An arginine on a strand of the target, a bacterial Rho RNA-BD domain-containing protein, offers a binder both a positive charge and several hydrogen-bond donors. Next to it, a loop presents a valine and a threonine.

The target sequence is: MTAITPDMPTMQLLKIANDNHVGAIQLSEQDRAFLITILKEKAQDELEYGEEVEFEKVRLVRRVTGAVSIFFEKDEPPKPAKKKAAAEG

The starting binder is an antibody Fv: VH: QVQLQESGPGLVKPSETLSLTCTVSGGSISVNGWSWIRQPPGKGLEWIGYILYNGNIEYNPSLKSRVTISVDTAKNQFSLNLNSVTAADTAVYYCARVDVDESESGNDTLHLDVWGQGTPVTVSS VL: DIVMTQSPLSLPVTPGEPASMSCRSSQSVVNSDGKNVLDWYLQKPGQSPQLLIYLASNRLSGVSDRFSGSGSGTNFTLKISRVEAEDVGVYYCMQTRQLPLTFGPGTKVDIK

Predicted starting complex, target first:
């Protein structure tokens, strides 16, 4: 079982997320959700807005508002489900 | 630290195509949005268009028939092509990062949080 | 198109004094989450614009607390509590509520 604790270094957690993404390890849905939550919380505390941290196919981005986006690369970026105008407009 | 730098010719002849490139350093082009804005001499700012990480491309309707914005992920660059230029296209051209603040409700907000230094372009015979 | 207007277009200031400027939109810039999708930019002489305030009232990290934004709907205000020489430049509001994205004409702040 892969241990996931909030005290682990962010790069170690990113490696776990990457390994799960590429199929090198298997996380339960619960463990994966917990990992993503921890990663976003750590990145929010450690990154300034606009800064990024990555490990191989996983990247975190700190947004202007303080939110953190997580991206998983395959060979293409994720596609949007539906589009709206600029913000809403 | 993300930095943006515009490059391209400073002089373009009327009826030709203006081509500019913005080089992004210190960050990934694939996780943000990217926009072009221009400013005629002594005047205000005009949004040209953007391309977002999710593939959404939007252009100002005033320029839509003449403009193309594209991304070269391998070079960490995005570009502007503006066809059939006239003297009215003389301006300083800025590239900017679009910070996309994703909302669970689908009401994303966009912010032009990092700008290049700007590159002056003159359209003249 | 949402037309943005700003007043005054020229705002002479004395260092140490407060300054206030306004931005109006021809339509509401409130999104369905209740956020005012209006940002403020400063363009110092010879420089590119820089983001100061996002979503009407939030200072970008690193922006002095002398700057404050307020307002809602169609009417917005940017205040500088004590003007410093480095605050000289043109202040633009911009809405991203709907396409095309539009800027106001700017308020030029200058020392005098």
């Amino acid at each position: 079982m892969t241990a996931i604790t909030p005290d682990m270094p962010t790069m170690q957690l990113l490696k776990i997320a990457n390994d799960n993404h590429v199929g090198a390890i298997q996380l339960s849905e619960q463990d994966r959700a917990f990992l993503i939550t921890i990663l976003k919380e750590k990145a929010q505390d450690e990154l300034e807005y606009g800064e990024e941290v990555e490990f191989e196919k996983v990247r975190l981005v700190r947004r202007v508002t303080g939110a953190v986006s997580i991206f998983f690369e395959k060979d293409e970026p994720p596609k949007p489900a539906k589009k709206k105008a600029a913000a809403e407009g | 630290q993300v930095q943006l730098q515009e490059s391209g010719p400073g002089l373009v002849k009327p009826s030709e195509t203006l081509s500019l490139t913005c080089t992004v350093s210190g960050g990934s082009i694939s996780v943000n949005g990217w926009s072009w804005i221009r400013q005629p001499p002594g005047k205000g700012l005009e949004w040209i268009g953007y391309i977002l990480y999710n593939g959404n491309i939007e252009y100002n309707p005033s320029l839509k028939s003449r403009v193309t914005i594209s991304v070269d992920t391998a070079k960490n660059q995005f570009s502007l092509n503006l066809n059939s230029v006239t003297a009215a296209d003389t301006a300083v051209y800025y590239c900017a990062r679009v910070d996309v603040d994703e909302s669970e409700s689908g009401n994303d907000t966009l912010h032009l949080d990092v700008w290049g230094q700007g590159t002056p372009v003159t359209v003249s015979s | 198109d949402i037309v943005m207007t700003q007043s005054p277009l020229s705002l002479p200031v004395t260092p140490g004094e407060p300054a206030s400027m306004s931005c109006r939109s021809s339509q509401s810039v409130v999104n369905s989450d209740g956020k005012n999708v209006l940002d403020w930019y400063l363009q110092k002489p010879g420089q590119s614009p820089q983001l100061l305030i996002y979503l009407a009232s939030n200072r970008l990290s690193g922006v002095s607390d002398r700057f404050s934004g307020s307002g809602s709907g169609t009417n917005f205000t940017l205040k500088i509590s004590r003007v410093e020489a480095e605050d000289v430049g043109v202040y633009y509001c911009m809405q991203t509520r709907q396409l095309p994205l539009t800027f106001g004409p700017g308020t030029k702040v200058d020392i005098k």

Residues are numbered sequentially along each chain, not by an antibody scheme, and the target arginine is Arg63. All structures and binding changes described here are computational predictions, not experimental observations.

## Round 1

The variant with heavy-chain D101G and light-chain L60Y shows a large loss in predicted affinity. In the starting design, heavy-chain Asp101 hydrogen-bonds to target Thr65, and light-chain Leu60 rests against target Tyr49 and Val64. Glycine removes a bonding side chain while tyrosine adds polar bulk, but the variant cannot be placed reliably, and either could be responsible.

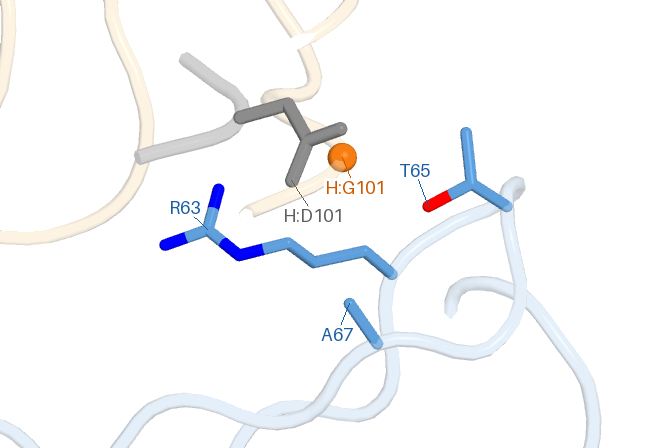
Heavy-chain D101G, with the old residue in gray, the new in orange, and target Arg63, Thr65 and Ala67 in blue. Only one of the repeated predictions is pictured each time, with dashes for its possible hydrogen bonds; the discussion ignores those that don't recur across predictions.

## Round 2

With heavy-chain R97Y and light-chain Y54L, computed binding comes out far weaker than for the starting design. Heavy-chain Arg97 ordinarily bonds to the backbone of target Gly50, while light-chain Tyr54, a framework residue, covers target Val64 and Thr65. No dependable complex emerges, perhaps because a long donor and a broad ring are replaced together.

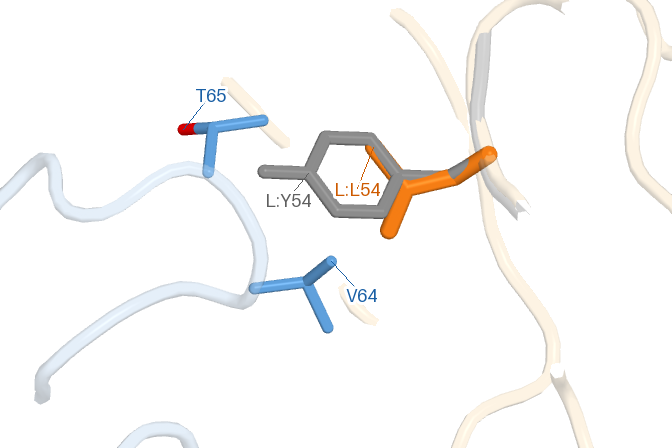
Light-chain Y54L, overlaid on the earlier pose, beside target Val64 and Thr65.

## Round 3

The model suggests that light-chain N31D and Y54F leave affinity about where it was. Light-chain Phe54 still covers target Val64 and Thr65, so the hydroxyl seems dispensable here. In CDR-L1, Asp31 gives up only a glancing contact with target Glu88. Neither mutation is kept.

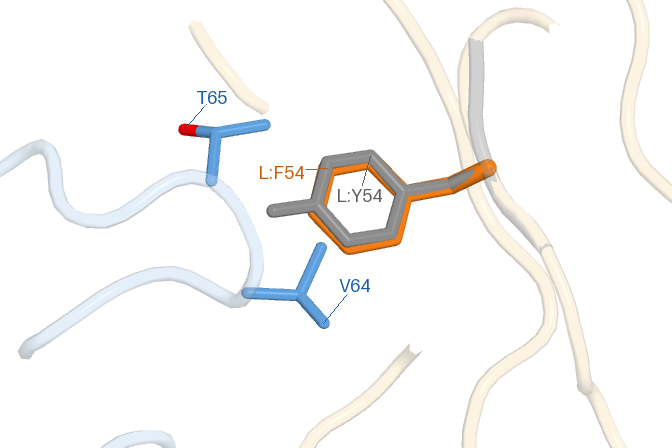
Light-chain Y54F near target Val64 and Thr65, with the old binder overlaid on the new pose.

## Round 4

If heavy-chain V31N and V100I are made with light-chain R97L, the antibody is expected to bind far worse. Beforehand, heavy-chain Val31 lies against target Arg59, Val61 and Phe71, both mutated valines bond through their backbones to target Arg63, and light-chain Arg97 pairs with target Glu88. New side chains might disturb those backbone bonds, though the variant's geometry is too uncertain to tell.

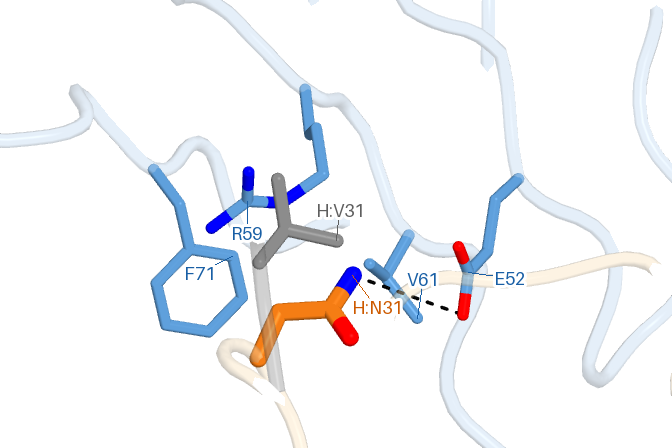
Heavy-chain V31N with target Glu52, Arg59, Val61 and Phe71.

## Round 5

With heavy-chain D99V and G106D, both in CDR-H3, the modelled hold on the target loosens greatly. Heavy-chain Asp99 normally forms a salt bridge with target Arg63 and a hydrogen bond to the Val64 backbone, whereas heavy-chain Gly106 only grazes target Lys84. Valine can replace neither polar interaction, making it the likelier cause, but there is no trustworthy structure or single mutant to confirm this.

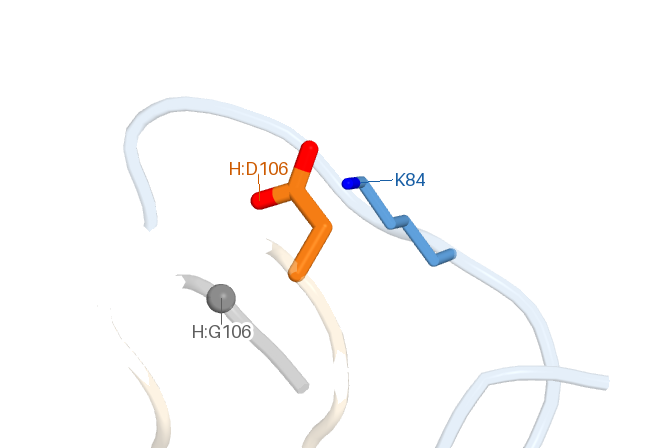
Heavy-chain G106D, overlaid on the earlier pose, near target Lys84.

## Round 6

The variant with light-chain V37L, R97L and L101F shows essentially no change in predicted affinity and is set aside. It loses, respectively, packing against target Ala87, the salt bridge to Glu88 and a faint contact with Ala86. The binder shifts, and heavy-chain Asp101 gains contacts with target Arg63 and the Thr65 backbone. Either these compensate or the lost contacts with the target's tail contribute little.

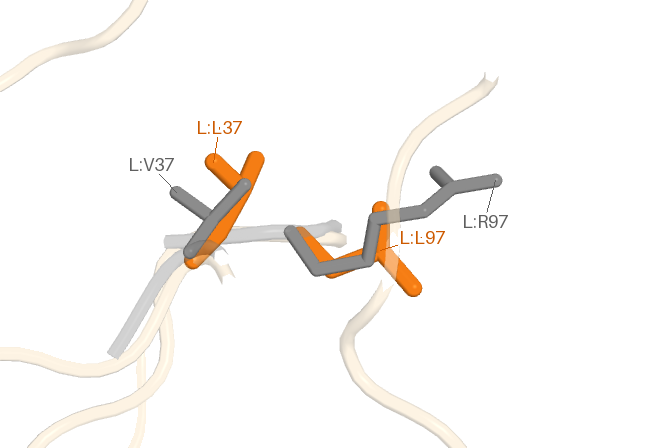
Light-chain R97L and V37L, with the old binder overlaid on the new pose and no target residue close enough to draw.

## Round 7

With heavy-chain G55Y, N107F and L110N, predicted binding comes out much weaker than for the best design so far. Originally, heavy-chain Asn107 bonds to target Glu88 and heavy-chain Leu110 touches target Ala86, while Gly55 in CDR-H2 has no stable partner. Lost contacts or strain from replacing a loop glycine could explain why no clear binding mode appears.

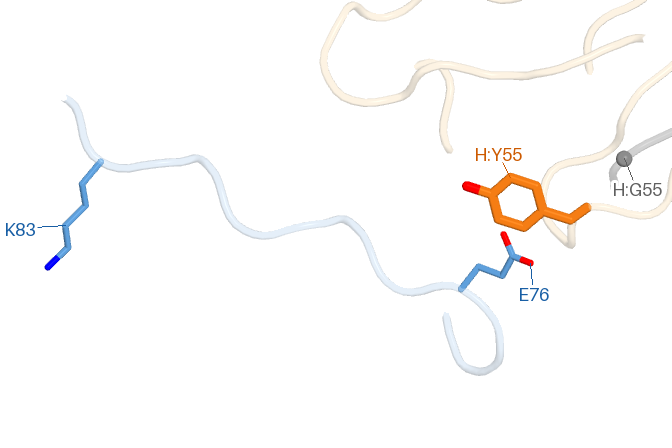
Heavy-chain G55Y with target Glu76 and Lys83.

## Round 8

The model suggests that heavy-chain Y50F and N107L with light-chain T96Y leave affinity far lower than before. Leucine cannot reproduce a side-chain hydrogen bond from heavy-chain Asn107 to target Glu88. Of the other original residues, heavy-chain Tyr50 merely brushes target Ala85 and Ala86, and light-chain Thr96 pairs backbone to backbone with target Ala87. Without a reliable complex, the cause stays open.

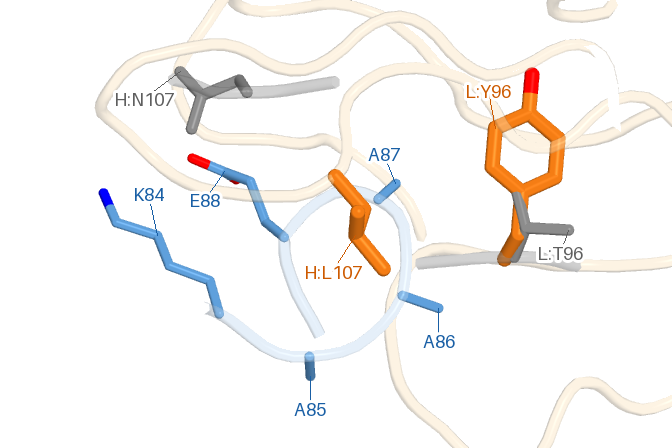
Heavy-chain N107L and light-chain T96Y, overlaid on the earlier pose, along target Lys84 to Glu88.

## Round 9

If light-chain T96F is made alone, the antibody is predicted to bind about equally well, and the starting design stands. This CDR-L3 position loses its backbone bond to target Ala87 and finds no other lasting contact, which suggests that the bond is expendable.

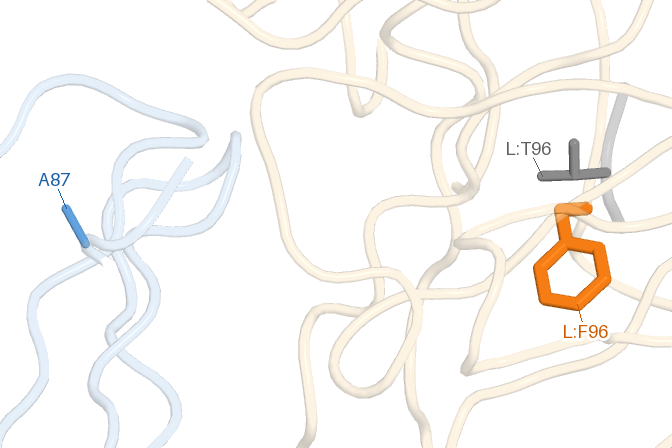
Light-chain T96F beside target Ala87.

## Round 10

With heavy-chain D101T and S103G, the computed hold on the target tightens, and both mutations are carried forward. Heavy-chain Thr101 retains the hydrogen bond and packing with target Thr65, and a small, neutral hydroxyl-bearing side chain may suit that uncharged partner. Heavy-chain position 103 has no persistent contact before or after, though glycine could relax CDR-H3. Elsewhere, heavy-chain Ser28 stops leaning on target Arg59. The contacts alone do not explain the gain.

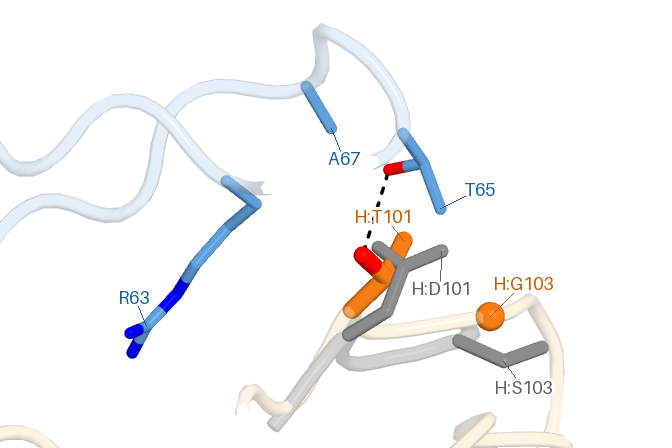
Heavy-chain D101T and S103G with target Arg63, Thr65 and Ala67.

## Round 11

The light-chain L60F variant shows a gain in predicted affinity and becomes the best design so far. This CDR-L2 residue still meets target Tyr49 and Val64, although the binder shifts. Phenylalanine plausibly offers the aromatic and aliphatic pair a broader nonpolar face.

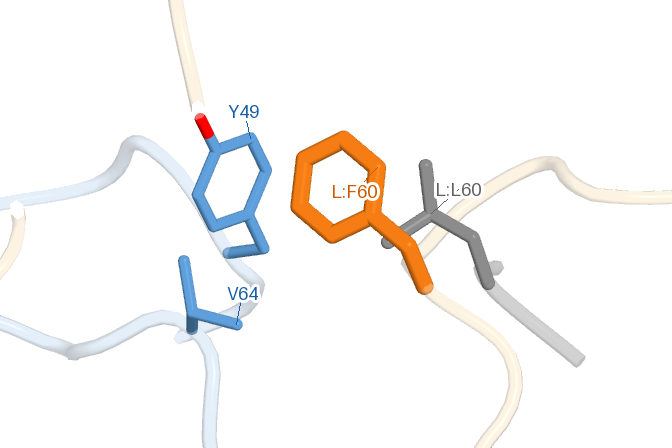
Light-chain L60F with target Tyr49 and Val64.

## Round 12

With heavy-chain N32K, T101I and D113R, modelled binding comes out far weaker than for the best design so far. The replaced residues hydrogen-bond to target Arg63, Thr65 and Tyr49, respectively. The variant has no convincing placement, but the chemistry suggests several liabilities: lysine brings like charge toward the arginine, isoleucine lacks a hydroxyl, and D113R reverses a charge.

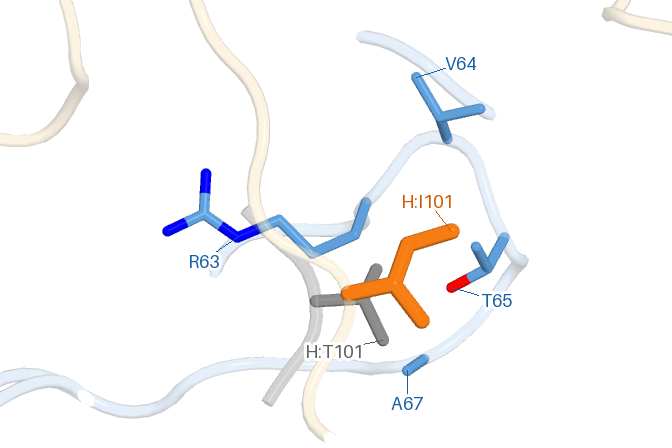
Heavy-chain T101I, overlaid on the earlier pose, with target Arg63, Val64, Thr65 and Ala67.

## Round 13

The model suggests that heavy-chain V31S alone leaves affinity far lower than before. Val31 in CDR-H1 sits against target Val61 and Phe71 while its backbone bonds to Arg63. In this background, the smaller, polar serine probably surrenders nonpolar contact without adequate compensation, although its position cannot be established.

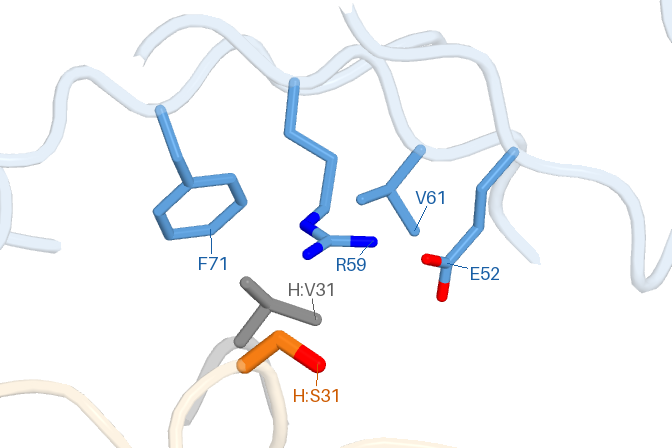
Heavy-chain V31S, overlaid on the earlier pose, with target Glu52, Arg59, Val61 and Phe71.

## Round 14

If heavy-chain V100Q, D108R and D113M are made, the antibody is expected to bind much worse. Heavy-chain Val100 supplies a backbone bond to target Arg63, heavy-chain Asp113 bonds to target Tyr49, and heavy-chain Asp108 has no regular partner. Removing two acids and adding an arginine may make CDR-H3 less suited to the target's basic residues, but the complex is too ill-defined to say.

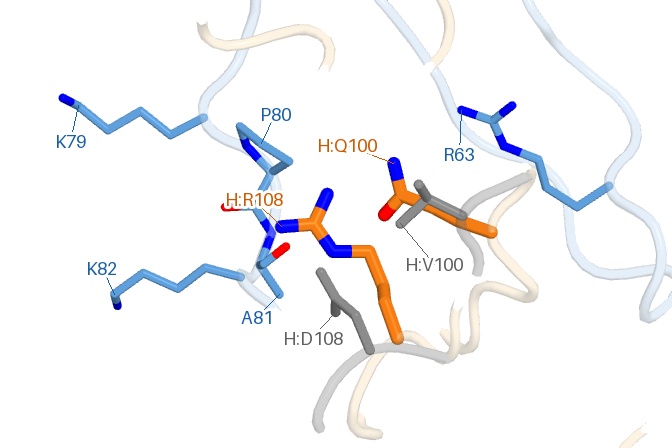
Heavy-chain D108R and V100Q, overlaid on the earlier pose, with target Arg63 and Lys79 to Lys82.

## Round 15

With heavy-chain R97N and light-chain L99E, the predicted hold loosens sharply. In the best design so far, heavy-chain Arg97 hydrogen-bonds to target Tyr49, while light-chain Leu99 makes no sustained contact. Asparagine may be too short to reach, although the added glutamate cannot be excluded without a credible structure.

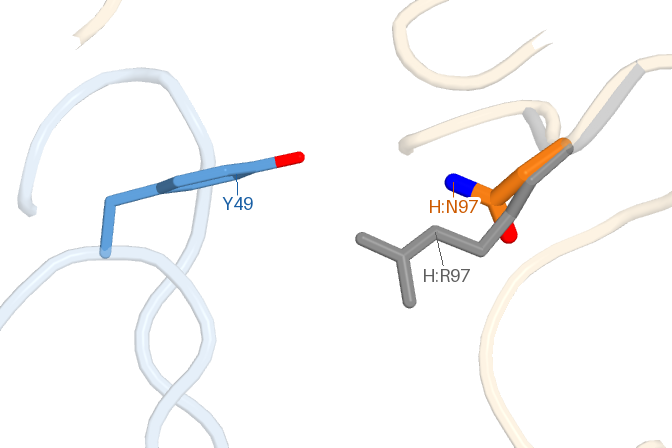
Heavy-chain R97N, overlaid on the earlier pose, near target Tyr49.

## Round 16

The variant with heavy-chain V31S and N32Y and the light-chain reversion F60L shows a gain in predicted affinity and is kept. Heavy-chain Ser31 loses target Phe71 but retains Val61 and the backbone bond to Arg63, and it adds hydrogen bonds to Glu52 and Arg59. Heavy-chain Tyr32 gives up asparagine's bond to target Arg63 and only skims the nearby strands. Light-chain Leu60 touches target Tyr49 but not Val64.

Elsewhere, target Tyr49 loses its bond to heavy-chain Arg97 and its packing with light-chain Ser61, and heavy-chain Asp113 leaves target Val64. Since V31S alone fares so poorly, serine appears to depend on its companions. The neighbouring tyrosine may help position it, but no variant isolates that effect.

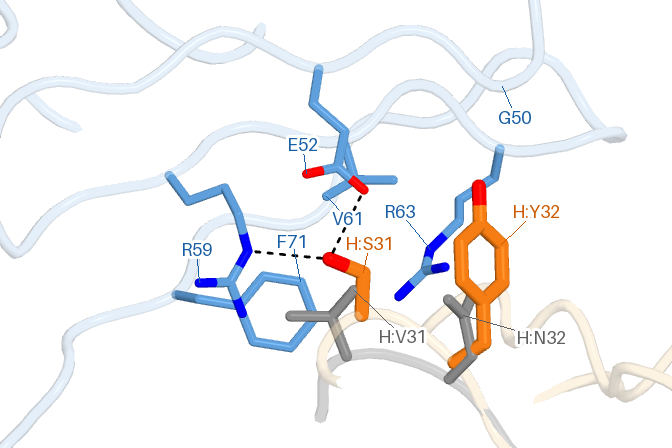
Heavy-chain V31S and N32Y with target Gly50, Glu52, Arg59, Val61, Arg63 and Phe71.

## The resulting design

The round 16 design is the best overall, with a confidently modelled interface and far stronger predicted binding than the start. It carries heavy-chain V31S, N32Y, D101T and S103G with the original light chain.

Its sequence is: VH: QVQLQESGPGLVKPSETLSLTCTVSGGSISSYGWSWIRQPPGKGLEWIGYILYNGNIEYNPSLKSRVTISVDTAKNQFSLNLNSVTAADTAVYYCARVDVTEGESGNDTLHLDVWGQGTPVTVSS VL: DIVMTQSPLSLPVTPGEPASMSCRSSQSVVNSDGKNVLDWYLQKPGQSPQLLIYLASNRLSGVSDRFSGSGSGTNFTLKISRVEAEDVGVYYCMQTRQLPLTFGPGTKVDIK

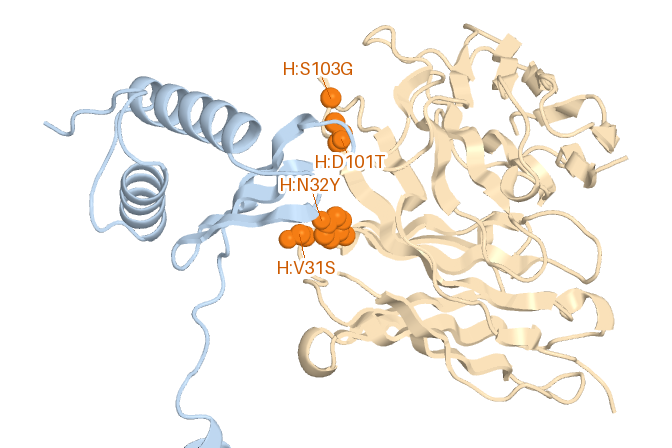
The final complex, with the target in pale blue, the binder in pale orange, and side chains that differ from the start as orange spheres.

The predictions favor a binder centred on target Arg63, Val64 and Thr65. An acid at heavy-chain 99 and the backbone of heavy-chain 100 engage the arginine, while a small hydrogen-bonding residue at heavy-chain 101 meets the threonine. An aromatic ring at light-chain 54 covers the loop, with heavy-chain His111 also against the valine. Target Tyr49 is served by heavy-chain Asp113 and a nonpolar residue at light-chain 60, where phenylalanine outperforms leucine in the only direct comparison. Heavy-chain Tyr53 lies against target Phe71. Heavy-chain 31 can use valine for packing or serine for bonding to target Glu52 and Arg59, though serine is favored only in the variant with heavy-chain Tyr32 and light-chain Leu60.

Light-chain contacts with the target's tail appear dispensable. The predictions disfavor variants that remove the acids at heavy-chain 99 or 113, replace heavy-chain Arg97, strip the polar side chain from heavy-chain 101 or bring positive charge toward target Arg63, although each of these cautions rests on mutations made in combination.